# Side-chain swaps in a nanobody against a Bacillaceae I9 protein

The target is a protease inhibitor I9 family protein from Bacillaceae, possibly a single domain of it.

Target sequence: MPTIYVDPLITMNTNEEITLIIHFRTLPAHAAVAIAKSSGYSLSQEKAEQEVEASHLRFRRDVQRFLSEVGIPFKINHIYKTVFNGVSLSIQGNKIPVLLQSPEIAAIYANKEFKINPPYLQY

The site of interest spans the target's helical residues A32, I35, A36, K47, Q50, E51, A54 and R58, and its loop residues R25 to L27 and G40 to L43. The binder is a 125-residue nanobody, numbered sequentially along its chain.

Starting sequence: QVQLVESGGGSVQAGGSLRLSCVASGDTSSIYLMGWFRQAPGKEREGVAALLVETSVTYYADSVKGRFTVSLDNAKNTVYLQMNSLKPEDTALYYCAASREYPSYGLPEKDADYWGQGTQVTVSA

All structures and binding outcomes here are computed, not measured. At each step, a script makes one or more swaps in the parent sequence, meaning the best design so far.

## 1. Position 104

The first swap is S to N at position 104, in the binder's CDR3 loop. The starting design has no reliably modelled placement, so S104 has no assignable partners. The variant is predicted to bind the target worse. Its placement is also uncertain, leaving no contacts to explain why, and the parent sequence stays.

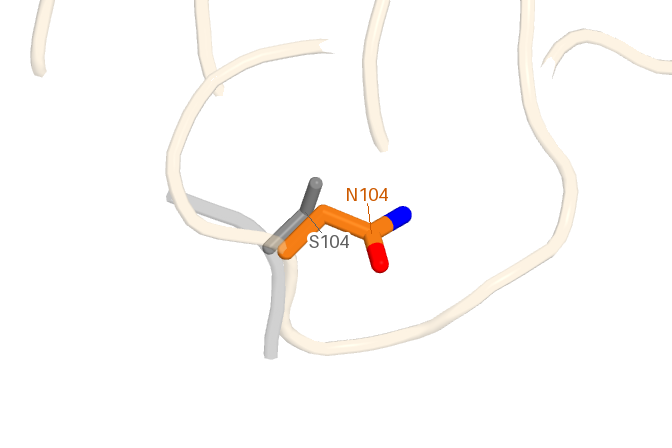
S to N at position 104, with no target residue near enough to draw; close-ups show old side chains in gray, new ones in orange and target residues in blue. Each close-up shows one of several predicted models, with close polar atoms joined by dashes; the description keeps to bonds found in a majority of the models.

## 2. Positions 101, 104 and 105

This step combines three CDR3 swaps: E to R at position 101, S to N at position 104 and Y to V at position 105. None of the old residues has assignable contacts. The combination is predicted to improve binding and becomes the parent sequence.

A defined interface now appears. The binder's N104 lies against target T26 and L27 and hydrogen-bonds to the L27 backbone. Its V105 meets a hydrophobic helical patch formed by target A32, I35 and A36, while R101 finds no lasting partner. Since N104 did not help alone, the gain presumably needs at least one of the other swaps.

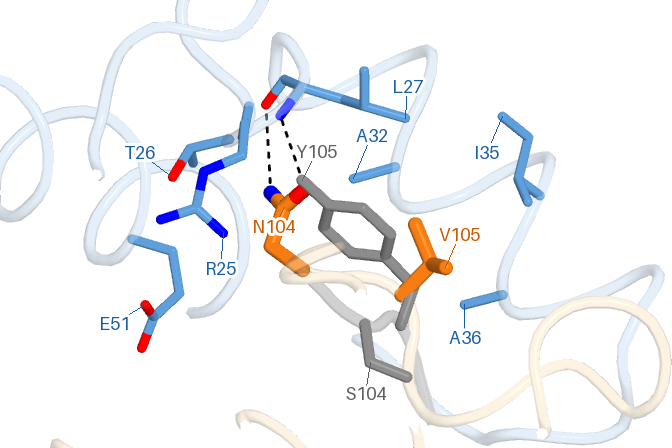
Y to V at position 105 and S to N at position 104, near target T26, L27, A32, I35 and A36.

## 3. Positions 59, 101 and 108

The swaps are Y to W at position 59, R to S at position 101 and P to E at position 108. The binder's Y59, in CDR2, rests on target Y41 and L43. In CDR3, P108 touches target S39 and R101 has no regular contact. Versus the parent sequence, the variant is predicted to be a much weaker binder and is discarded. It loses its defined placement, and no single swap can be blamed.

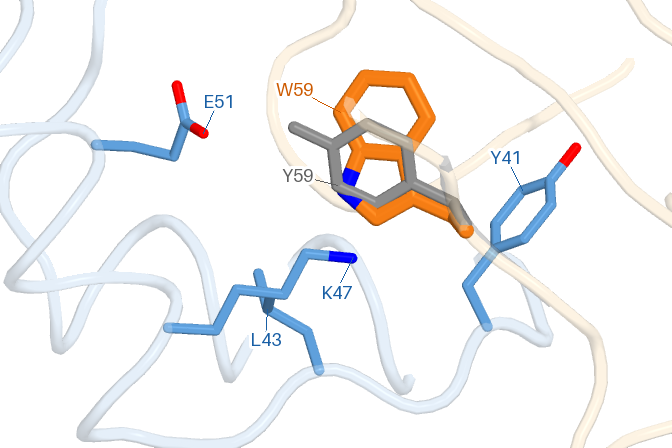
Y to W at position 59, overlaid on the earlier pose, near target Y41, L43, K47 and E51.

## 4. Position 108

The swap P to L at position 108 replaces the ring that touches target S39. The variant binds worse in the prediction and is not kept. Its position on the target becomes uncertain. Leucine is nonpolar but lacks proline's backbone restraint, which may hold CDR3 in shape.

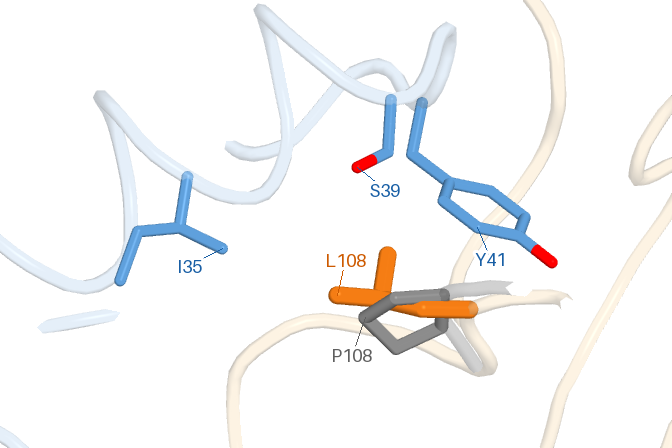
P to L at position 108, near target I35, S39 and Y41.

## 5. Position 108

Next, P to S at position 108 puts a small polar residue in place of the proline beside target S39. This is predicted to impair binding severely, so P108 remains. No dependable placement emerges. Both a larger and a smaller replacement fare worse, suggesting that the ring itself matters.

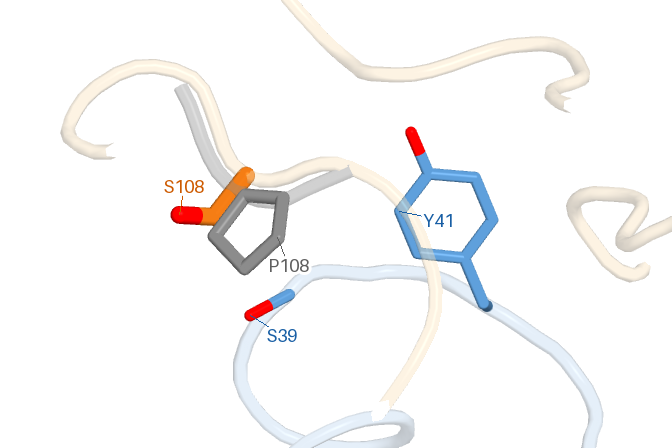
P to S at position 108, overlaid on the earlier pose, near target S39 and Y41.

## 6. Position 105

The swap V to L at position 105 enlarges the side chain seated on target A32, I35 and A36. Against the parent sequence, the variant is expected to be a far weaker binder and is dropped. The modelled complex becomes unreliable. Both residues are hydrophobic, so the patch probably selects for valine's compact shape.

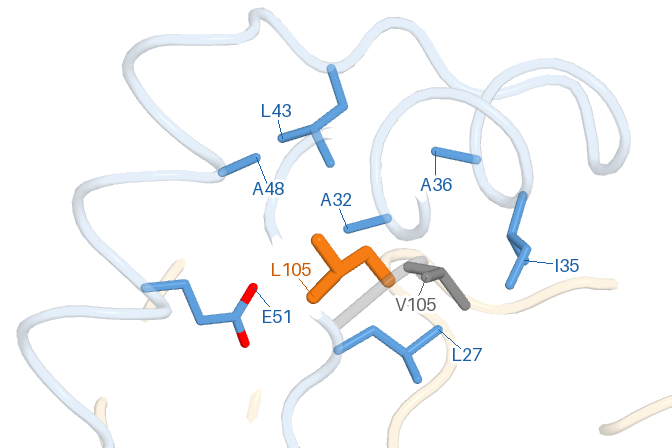
V to L at position 105, near target L27, A32, I35, A36 and L43.

## 7. Position 104

The swap N to A at position 104 removes the amide that contacts target T26 and L27. The variant is predicted to bind much worse, and N104 stays. No clear binding mode survives, plausibly because a methyl group cannot hydrogen-bond to the target's L27 backbone.

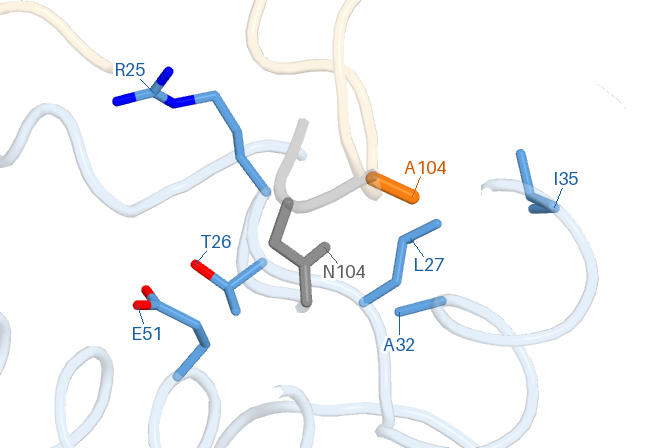
N to A at position 104, overlaid on the earlier pose, near target R25, T26 and L27.

## 8. Positions 102, 104 and 105

This step makes Y to R at position 102, N to L at position 104 and V to Y at position 105. The binder's Y102 lies against target R25 and R58, hydrogen-bonding to the latter. Its N104 engages target T26 and L27, and V105 covers the helical patch. Together the swaps sharply impair computed binding and are discarded.

The placement is again unresolved. Charge repulsion from the target's arginines, a missing amide and crowding at the patch are all possible causes, but they cannot be separated.

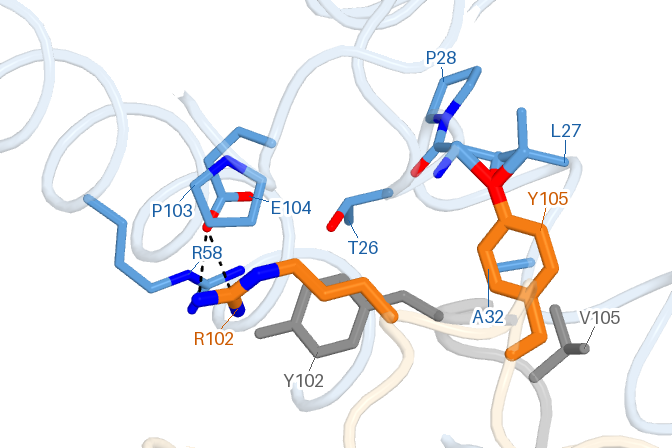
V to Y at position 105 and Y to R at position 102, near target T26, L27, P28, A32 and R58.

## 9. Position 59

The swap Y to F at position 59 takes the hydroxyl off the ring resting on target Y41 and L43. Versus the parent sequence, the variant is predicted to be the weaker binder, so Y59 stays. Its orientation is uncertain. The hydroxyl seems to matter, although the parent's contacts with the target do not show why.

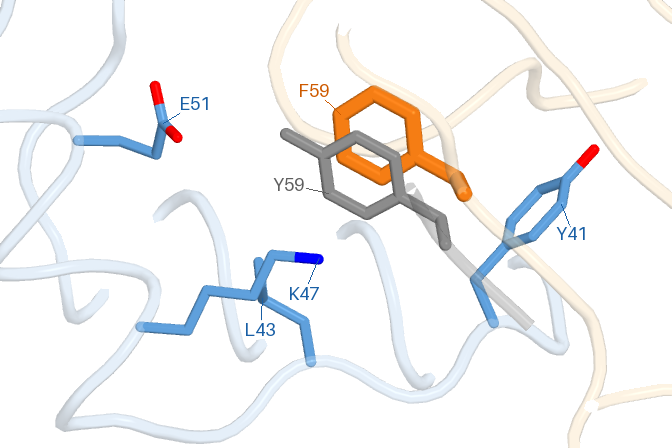
Y to F at position 59, near target Y41, L43, K47 and E51.

## 10. Position 104

The swap N to Q at position 104 lengthens the side chain that hydrogen-bonds to the target's L27 backbone. The variant is computed to bind far worse and is set aside. It has no settled placement despite keeping an amide, which suggests that reach matters as well as chemistry.

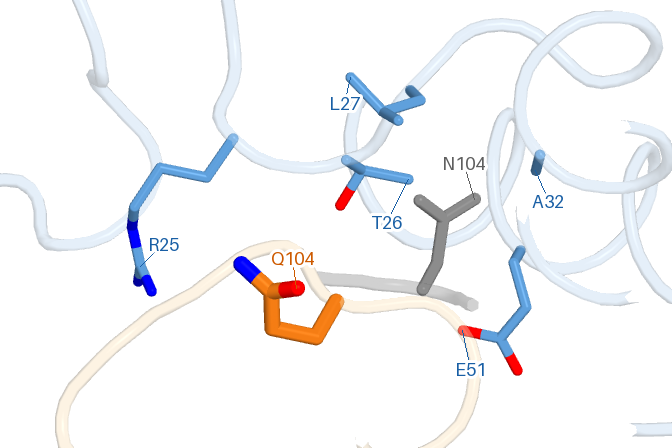
N to Q at position 104, overlaid on the earlier pose, near target R25, T26 and L27.

## 11. Position 107

The swap L to H at position 107 alters a CDR3 residue whose backbone hydrogen-bonds to target Y41. It greatly impairs predicted binding, and L107 is retained. The complex loses definition. Histidine has the same backbone groups, so the old contact does not explain this; leucine may help shape the loop.

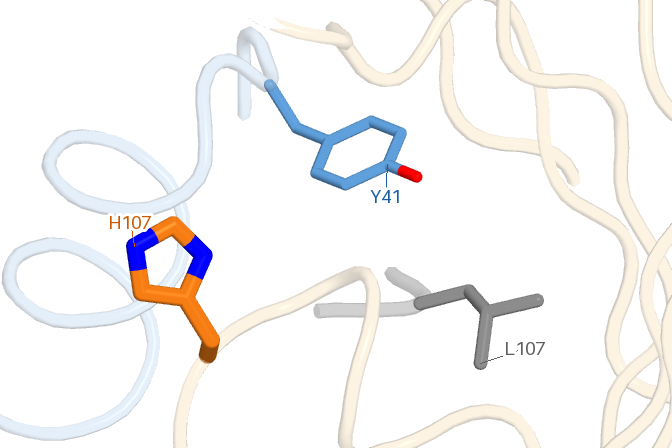
L to H at position 107, overlaid on the earlier pose, beside target Y41.

## 12. Position 104

The swap N to F at position 104 replaces the amide at target T26 and L27 with an aromatic ring. Relative to the parent sequence, the variant is expected to be a much weaker binder and is dropped. It cannot be placed reliably. Like alanine and glutamine, phenylalanine probably cannot reproduce asparagine's short polar link.

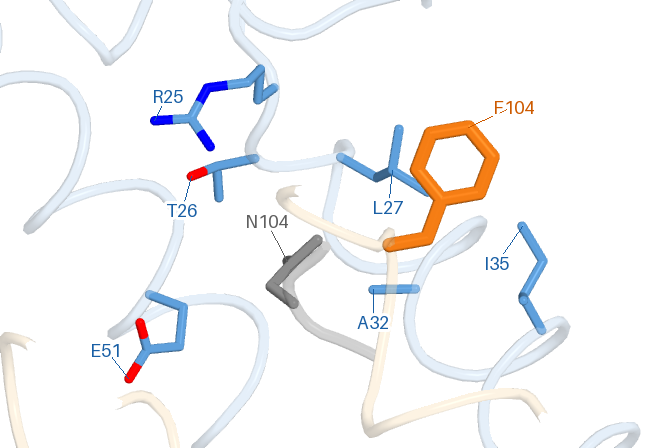
N to F at position 104, overlaid on the earlier pose, near target R25, T26, L27 and I35.

## 13. Position 30

The swap S to M at position 30 changes a CDR1 residue with no sustained target contact. The variant is predicted to bind worse and is not kept.

M30 finds no steady partner either, but contacts shift elsewhere. The binder's L52 and T55 engage target E51, and its E54 touches target R58. Hydrogen bonds from the binder's T58 backbone to target K47, and from its D62 to target S42, disappear. Any effect is probably indirect.

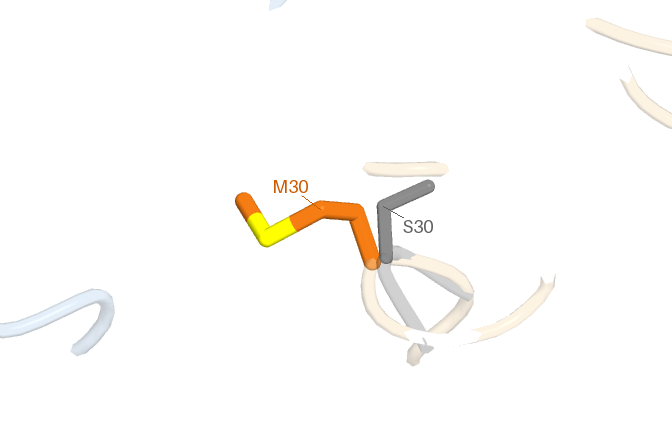
S to M at position 30, with the old binder overlaid on the new pose and no target residue near enough to draw.

## 14. Position 103

The swap P to S at position 103 replaces a CDR3 proline that only grazes target R25. It greatly improves predicted binding, and the variant becomes the parent sequence.

S103 itself has no persistent target contact. The binder's neighbouring Y102, however, now rests on target T26 and hydrogen-bonds to it. Its A50 also reaches target Y41, while its V57 leaves target E51. Releasing the proline's restraint may let the loop seat Y102 better.

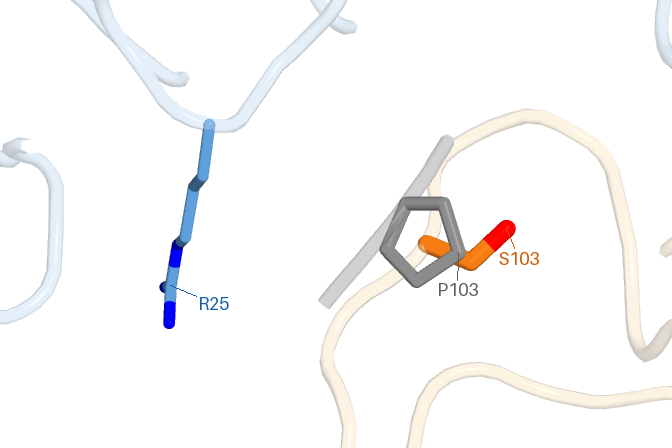
P to S at position 103, beside target R25.

## 15. Position 56

The swap S to D at position 56 adds negative charge to a CDR2 residue without a regular target partner. Versus the parent sequence, the variant is predicted to be the stronger binder and is carried forward.

D56 also lacks steady contact. The binder's L52 now touches target E51, its T55 hydrogen-bonds to that glutamate, and its E54 forms a salt bridge with target R58. The bonds from binder T58 and D62 to target K47 and S42 are lost. Step 13 shows nearly the same exchange with the opposite outcome, but without the salt bridge, so that charge pair may make the difference.

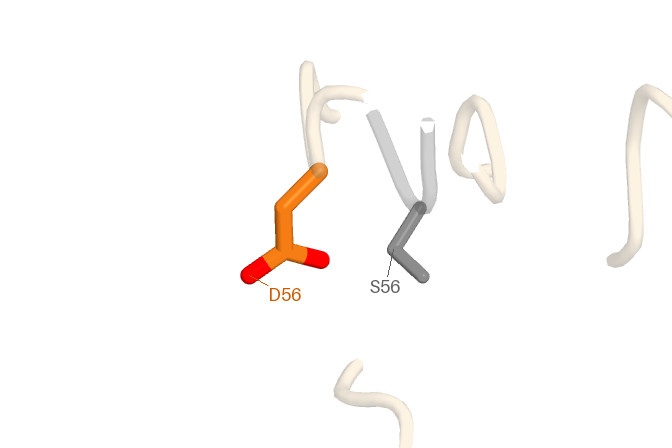
S to D at position 56, with no target residue near enough to draw.

## 16. Position 59

The swap Y to L at position 59 puts an aliphatic side chain in place of the ring on target Y41 and L43. The variant is predicted to bind much worse, so the parent sequence stands.

L59 still touches both residues, but the binder's E54 loses its salt bridge to target R58, and its L52 and T55 lose their links to target E51. New contacts from binder Y32, T55 and D62 to target P2, R58 and S42, respectively, apparently do not compensate. Taken with the phenylalanine result, this suggests that tyrosine's full shape and polarity help position CDR2.

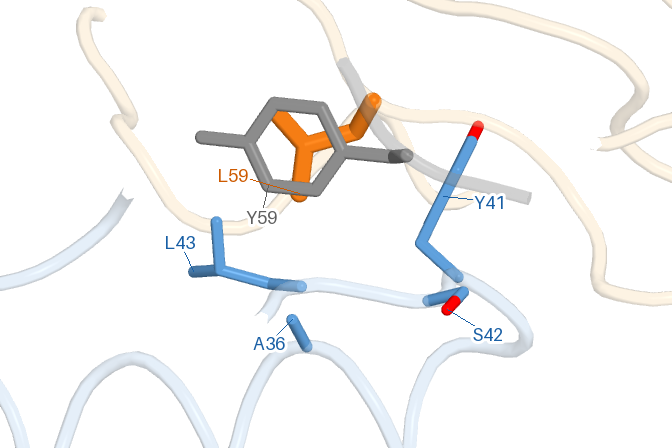
Y to L at position 59, near target A36, Y41, S42 and L43.

## The best design and what the target favors

The best design comes from step 15 and carries D56, R101, S103, N104 and V105. It is predicted to bind far better than the start, with a confidently modelled interface.

Final sequence: QVQLVESGGGSVQAGGSLRLSCVASGDTSSIYLMGWFRQAPGKEREGVAALLVETDVTYYADSVKGRFTVSLDNAKNTVYLQMNSLKPEDTALYYCAASRRYSNVGLPEKDADYWGQGTQVTVSA

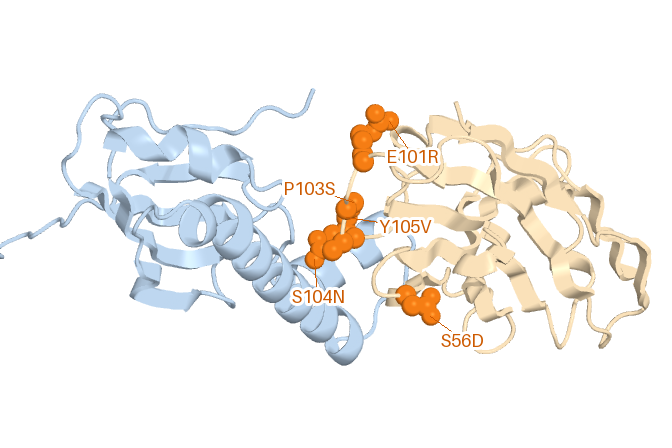
The final complex, with the target in pale blue, the binder in pale orange and side chains that differ from the start as orange spheres.

In the binder's CDR3, the predictions favor a short amide at position 104 for the target's L27 backbone and a compact valine at 105 for target A32, I35 and A36. The binder's Y102 contacts target R25 and hydrogen-bonds to target T26, E51 and R58. Serine is preferred to proline at binder position 103, whereas L107 and P108 outperform their tested replacements.

In CDR2, the predictions favor tyrosine at position 59 against target Y41 and L43. Aspartate at 56 seems to help indirectly, with binder E54 pairing with target R58 and binder L52 and T55 meeting target E51. Also present, though untested by swaps, are contacts from binder Y32 to target R25, binder V57 to target K47, and binder Y60 and K65 to target S42.

The predictions argue against lengthening or removing the amide at binder position 104, enlarging 105, or placing methionine at 30. Even conservative replacements fare poorly at 59, 104 and 105, so this surface appears to need a close fit as well as suitable chemistry.